The target is a sugar nucleotide-binding protein from Nitrospira sp., or possibly one domain of it. Its site combines a helical face, an adjoining loop and a short strand, and the binder is a 112-residue nanobody (VHH). All structures and binding outcomes described here come from computation, and none has been measured.

Target sequence: MLPSLYPKATIVRTSLLYDLRTPNGATARLIRAIETDEPYTLFTDEYRCPMWMENLAEVLLKLAGKDYGGILNLGGPEHLNRWDLGMKLLQHFGIAPTPNIQEGTIEESNLIRPPDLTIDSSLAQQLLQTPLLSLEEAQQDAAP

Starting nanobody: EVQLVESGGGLVQAGGSLRLSCVASGINIDDDMMAWYRQPPGNERDWVATIYRGLLFYADSVKGRFTVSRDNAKNTLYLQMNSLEPEDTATYYCWDKANKIWGQGTLVTVSS

Backbone model:
Amino acid sequence: MLPSLYPKATIVRTSLLYDLRTPNGATARLIRAIETDEPYTLFTDEYRCPMWMENLAEVLLKLAGKDYGGILNLGGPEHLNRWDLGMKLLQHFGIAPTPNIQEGTIEESNLIRPPDLTIDSSLAQQLLQTPLLSLEEAQQDAAP
Amino acid sequence: EVQLVESGGGLVQAGGSLRLSCVASGINIDDDMMAWYRQPPGNERDWVATIYRGLLFYADSVKGRFTVSRDNAKNTLYLQMNSLEPEDTATYYCWDKANKIWGQGTLVTVSS
Repeated sequence: MLPSLYPKATIVRTSLLYDLRTPNGATARLIRAIETDEPYTLFTDEYRCPMWMENLAEVLLKLAGKDYGGILNLGGPEHLNRWDLGMKLLQHFGIAPTPNIQEGTIEESNLIRPPDLTIDSSLAQQLLQTPLLSLEEAQQDAAP
Repeated sequence: EVQLVESGGGLVQAGGSLRLSCVASGINIDDDMMAWYRQPPGNERDWVATIYRGLLFYADSVKGRFTVSRDNAKNTLYLQMNSLEPEDTATYYCWDKANKIWGQGTLVTVSS
């Protein structure tokens, strides 16, 4: 999409998304692996800026009311590895990890994958009044 | 040699409390994922509780009654058991995931 054809177009880049009301995406796969006792590895050297899906939805609605064009990064404020995020989400849903759920590292796996996809969301924080929530803040907001 | 040694079991009346200890030697248990399991007489070993750093997980049957904790200075895992029921009668084992080792167990008997 060329900006000159759409002068107010905004391209949003997100990070790893999570839901706190029902497990979906990566969390659902982790829970399925627990339920089926199938081998499943989460990496301690794979970092992301996880963002709550409802927080993203609210931010996108507020962005629709702004006169901004360009690229905007929308990720959570925390820099978390996939293993620790997985364990925190399991605790949130009241599900214990089983022995088949293994921690590992990208380095030892010989896989080619990005170890750190940190995004800088400081522009979004300046532009928008809606806060980008940490996992703990999102859990407080999601509480009944 | 790496060892886990449980203690604190015994006979207790229903409604009573016990605290189990699991002392680790030959390893440092800081940040390890560790768990308590129990084996009722004549039955399979069942999962009870898990601790991983600040994250705590409990089986439905013990939620609100049992608390798992760790004292890193003493290299010790604990299980505080309150409001004990006869169904809690079992041999209790601690387990360290990283080293894949079990303790020898400590017997808890809850009388009605």

Numbering runs sequentially along each chain, with no antibody scheme applied. The target's helix presents W83, D84, M87, K88, L90 and Q91, its loop runs from I95 to P99, and its strand from I101 to E103. Substitutions are always in the binder, and each mutant is built from, and compared with, the best design so far.

The first mutant combines M33→N in CDR1 with Y52→R, L55→H and L56→I in CDR2. M33 lies against target W83, M87 and P97, and Y52 hydrogen-bonds to W83 and D84. L55 rests on M87, K88 and Q91, while L56 makes a backbone hydrogen bond to Q91. The set is predicted to weaken binding greatly. No reliable pose emerges, perhaps because polar side chains now face the helix's nonpolar patch.

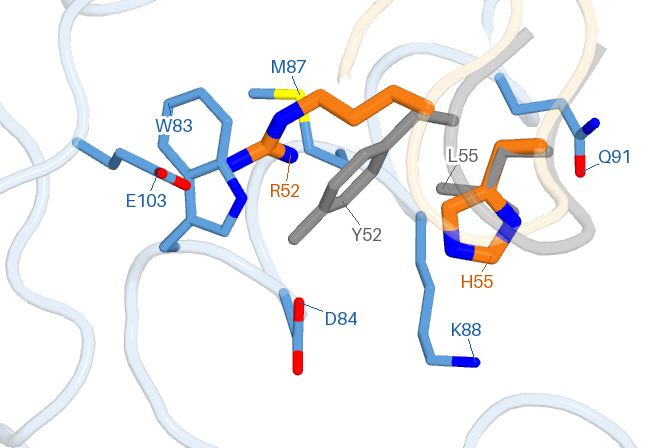
Y52→R and L55→H are overlaid on the earlier pose near target W83, D84, M87 and Q91, with old side chains gray, new ones orange and target residues blue. In every panel, a dashed line is a polar contact in that particular model; the discussion ignores those that don't recur across predictions.

R53→F, G54→D, L55→G and L56→N alter a continuous stretch of CDR2. R53 forms a salt bridge with target D84, G54 grazes Q91, and both leucines meet the helix. This mutant is expected to be a much weaker binder. Its placement is uncertain, but removing both a charge pair and the leucine covering M87 is a plausible cause.

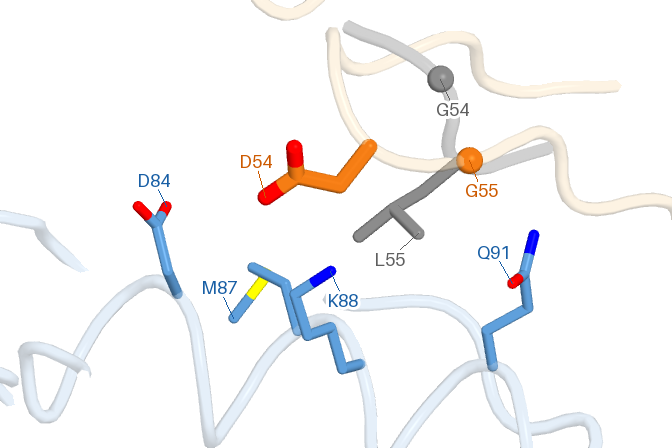
L55→G and G54→D are overlaid on the earlier pose beside target D84, M87, K88 and Q91.

D31→N removes a charge from a CDR1 residue with no persistent target contact. Predicted binding is essentially unchanged. The asparagine also stays clear of the target, and the starting design remains the best so far.

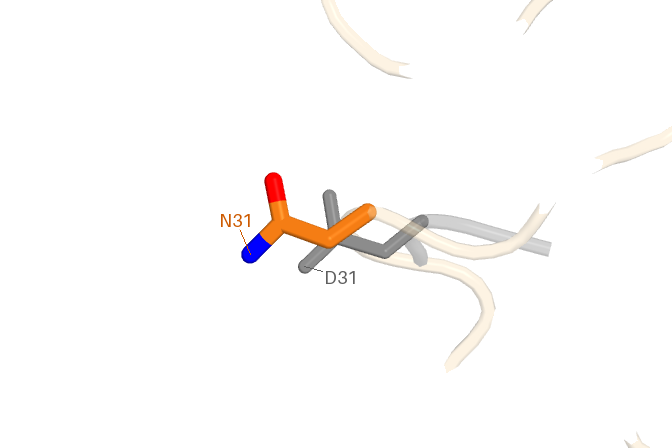
D31→N is shown with no target residue close enough to draw.

M33→I, G54→L, L56→V and F57→L come next. Besides the contacts described for the first three positions, they affect F57, which bridges target L90 and Q91 in the helix and I95, A96 and P97 in the loop. The combination is computed to be unfavorable. It yields no dependable pose, so hydrophobicity alone seems insufficient, and side-chain shape may matter.

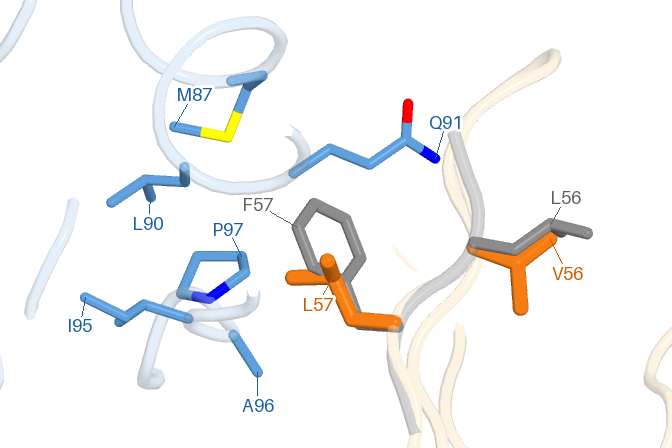
F57→L and L56→V are overlaid on the earlier pose near target L90, Q91, I95, A96 and P97.

Y52→F, L55→N, L56→N and F57→L change residues that contact the target from W83 along the helix and into the loop. Together they are predicted to weaken binding sharply. The binder cannot be placed with confidence. Loss of the tyrosine hydroxyl and of nonpolar surface could both contribute.

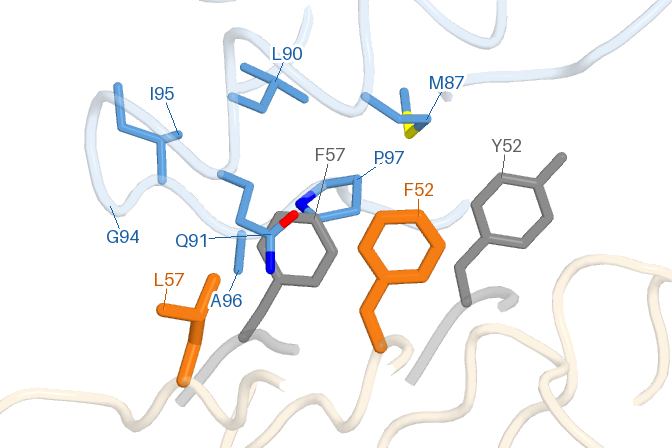
F57→L and Y52→F are shown with target M87, L90, Q91, I95, A96 and P97.

F57→W enlarges the ring between the target's helix and loop, and K97→N replaces a CDR3 lysine that hydrogen-bonds to the backbone of target I101. The mutant is expected to be a much stronger binder and becomes the best design so far. W57 gives up L90 but reaches M87 and hydrogen-bonds to the I95 backbone. N97 only brushes W83, P99 and I101, while binder K100 now meets Q102. The indole, offering both a broad face and a hydrogen-bond donor, may explain the gain, although neither substitution is tested alone.

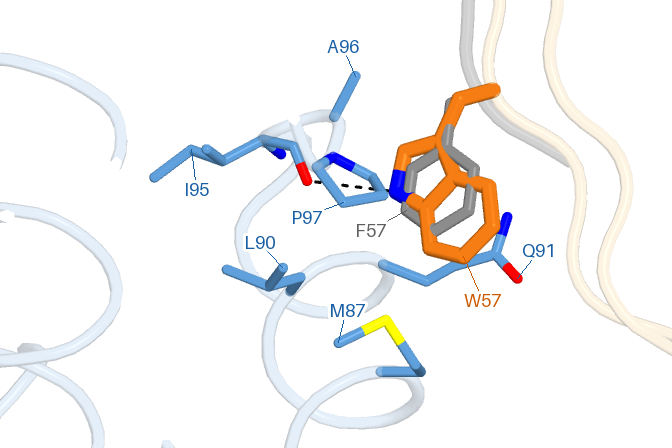
F57→W is shown among target M87, L90, Q91, I95, A96 and P97.

N97→M lengthens the residue that lightly touches target W83, P99 and I101. The substitution is computed to be unfavorable, and N97 stays. Methionine settles against W83 and I101, but binder Y52 loses its packing against D84. A compact polar group may suit this position beside the strand better than extra nonpolar bulk.

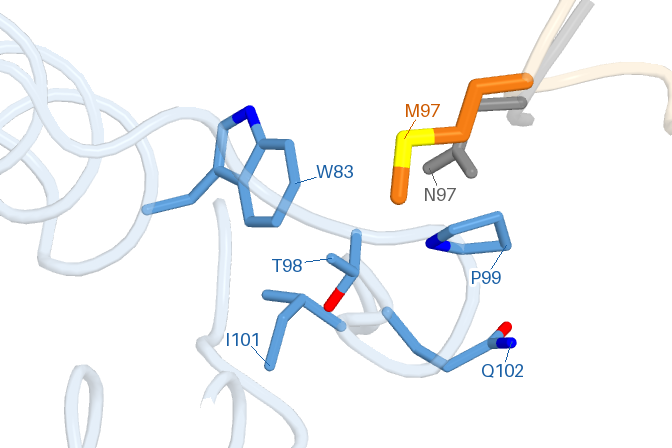
N97→M is shown near target W83, T98, P99, I101 and Q102.

Y52→F, R53→I and L55→W alter residues that contact target W83, D84, M87, K88 and Q91, while K100→R changes the one against Q102. A far weaker binder is expected. No trustworthy pose results, possibly because the side chains at 52 and 53 can no longer offer D84 a polar partner.

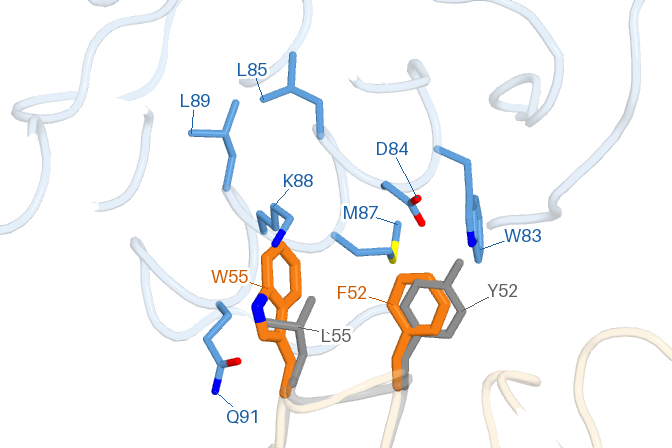
Y52→F and L55→W are overlaid on the earlier pose near target W83, D84, M87, K88 and Q91.

A98→K extends a CDR3 alanine that only just reaches target E103. It is predicted to strengthen binding and is carried forward. K98 lies along E103, and framework Y37 gains contact with target P99. In this design N97 also hydrogen-bonds to I101 and Q102. The longer side chain probably helps seat CDR3 against the strand, though no salt bridge appears.

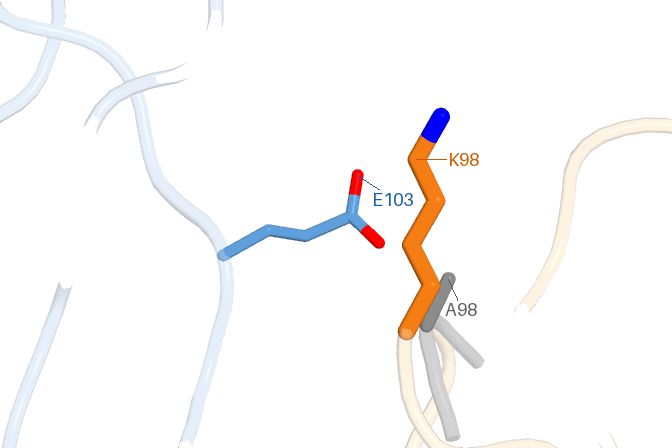
A98→K is shown beside target E103.

R53→L and L55→F replace the salt-bridge partner of target D84 and the leucine over M87, K88 and Q91. The pair is computed to be strongly unfavorable. L53 makes no lasting contact, and F55 keeps K88 and Q91 but misses M87. Either loss could account for the result.

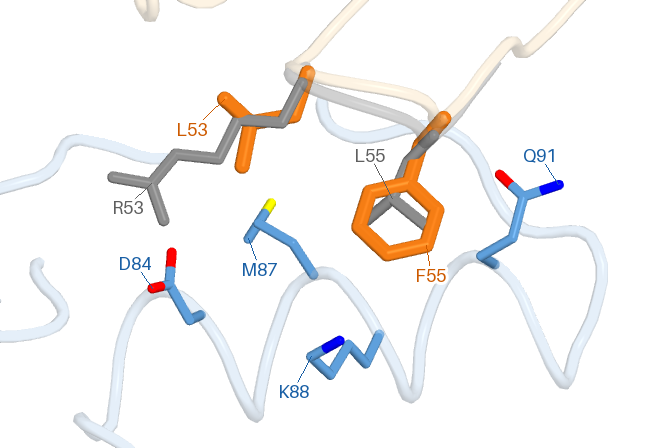
L55→F and R53→L are shown with target D84, M87, K88 and Q91.

D32→H changes another CDR1 residue that stays off the target. The effect is computed to be neutral, and the substitution is not retained. H32 likewise makes no stable contact. Binder Y37 and W95 lose target P99, and N97 loses its bond to I101, so the contacts do not explain the unchanged outcome.

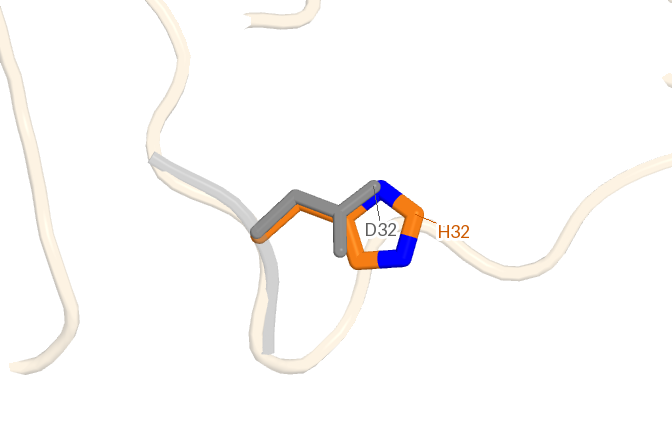
D32→H is shown with no target residue within drawing range.

Y52→R and L56→F change residues hydrogen-bonded to the target helix, N97→Y replaces the asparagine bonded to I101 and Q102, and K98→T shortens the residue against E103. Binding is predicted to weaken greatly. The pose is unresolved, and disturbing the helix and strand contacts at once may leave too little to anchor it.

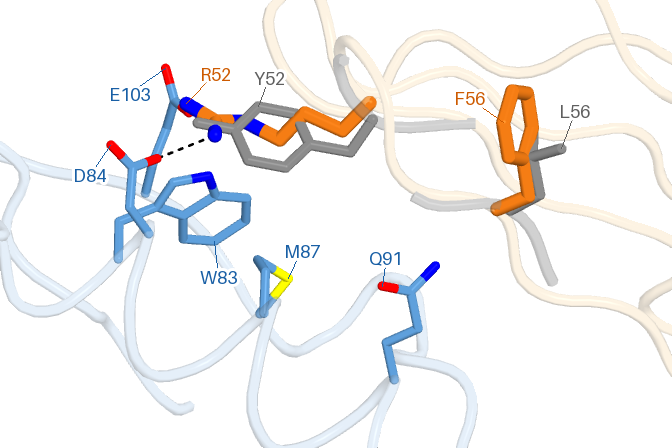
Y52→R and L56→F are shown near target W83, D84, M87, Q91 and E103.

D32→H and G54→D, both at positions without sustained contact, accompany M33→L, which faces target W83, M87 and P97, and K100→R, which faces Q102. This mutant is expected to be a stronger binder, and all four substitutions enter the best design so far. H32 and D54 remain off the target, and L33 keeps W83 and P97 but loses M87. R100 adds hydrogen bonds to Q102 and the P99 backbone. These may help, but the gain cannot be assigned to one substitution, and D32→H alone was neutral.

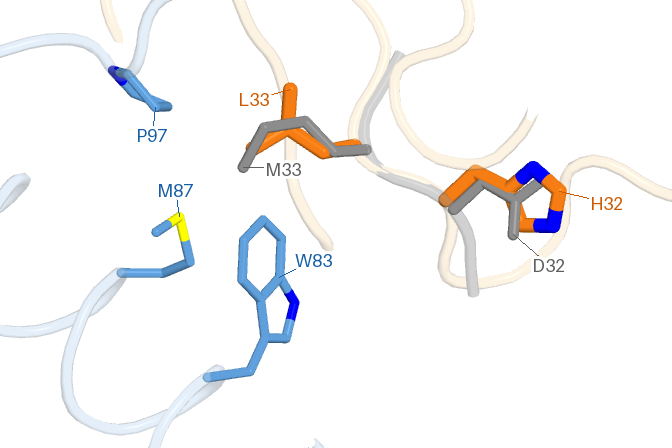
M33→L and D32→H are shown with target W83, M87 and P97.

D54→K reverses a charge that lies off the target, W57→F shrinks the ring between helix and loop, and N97→H and K98→S replace residues contacting target I101, Q102 and E103. The set is computed to be highly unfavorable. The binder shifts: F57 retains only I95 and A96, H97 meets target F93, and S98 hydrogen-bonds to target R21 and T22. Binder L33, Y37 and Y52 also lose contacts, suggesting that the replaced residues collectively hold the original orientation.

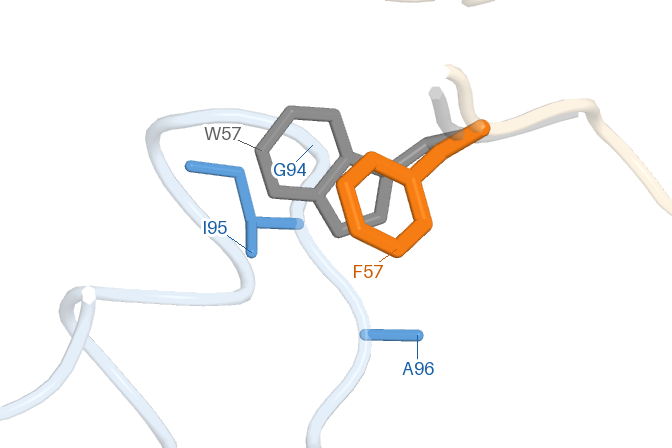
W57→F is shown near target G94, I95 and A96, with the old binder overlaid on the new pose.

K98→Y and R100→T remove positive charges from the residue against target E103 and the one bonded to P99 and Q102. Predicted binding stays about level, and neither is adopted. Y98 still lies against E103, whereas T100 only skims Q102. Position 98 may need reach more than charge, and the R100 bonds appear dispensable unless the two effects cancel.

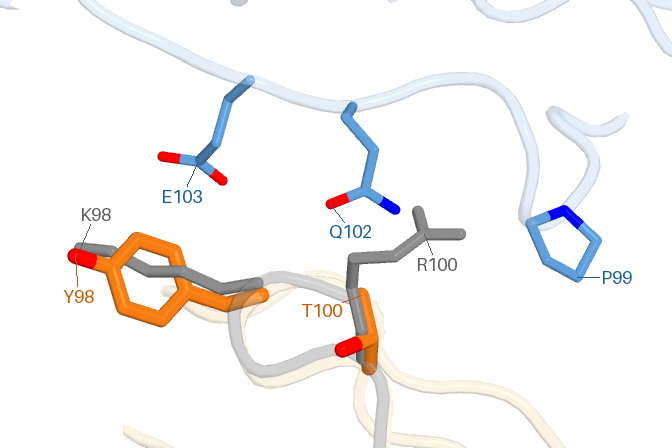
K98→Y and R100→T are shown beside target P99, Q102 and E103.

K98→R keeps the charge on the residue against target E103. It is predicted to leave binding much the same, so K98 stays. Arginine preserves the contact and adds a salt bridge, again suggesting that charge pairing counts for little here.

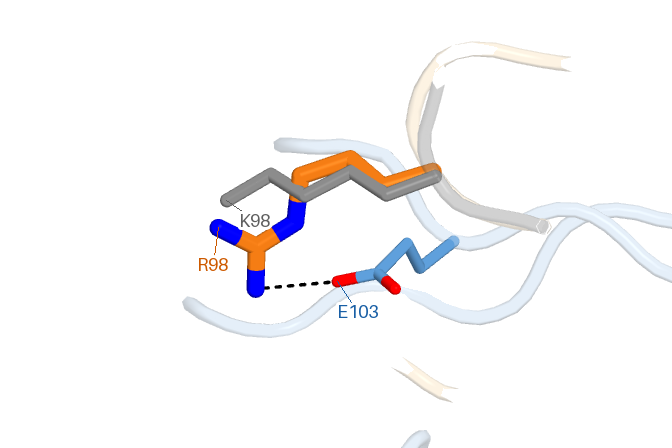
K98→R is shown beside target E103.

The best design overall carries D32→H, M33→L, G54→D, F57→W, K97→N, A98→K and K100→R. It has a confidently modelled interface and is expected to be a much stronger binder than the starting nanobody.

Final nanobody: EVQLVESGGGLVQAGGSLRLSCVASGINIDDHLMAWYRQPPGNERDWVATIYRDLLWYADSVKGRFTVSRDNAKNTLYLQMNSLEPEDTATYYCWDNKNRIWGQGTLVTVSS

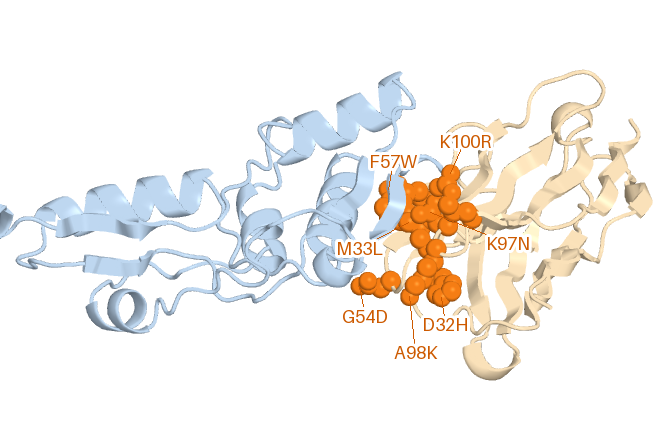
The final complex is shown with the target pale blue, the binder pale orange and side chains that differ from the start as orange spheres.

Against the target's helix, the predictions favor keeping binder Y52 for its ring and hydrogen bonds at W83 and D84, R53 for its salt bridge to D84, and L55 and L56 along M87, K88 and Q91. Every mutant altering these residues is computed to be unfavorable, although each contains several substitutions. Between helix and loop, the predictions favor tryptophan at 57, which covers nonpolar surface and bonds to the I95 backbone. Leucine at 33 and binder Y37, W47 and W95 supply further nonpolar contact with target W83, A96, P97 and P99.

Along the strand, the predictions favor a compact polar asparagine at 97 and a side chain at 98 large enough to reach E103, with no clear need for charge. Arginine at 100 fits but seems replaceable, and the substitutions tried at 31 and 32 make little difference alone. They argue against methionine at 97, and against combinations that strip D84 of its polar partners, uncover M87 or shrink the ring at 57.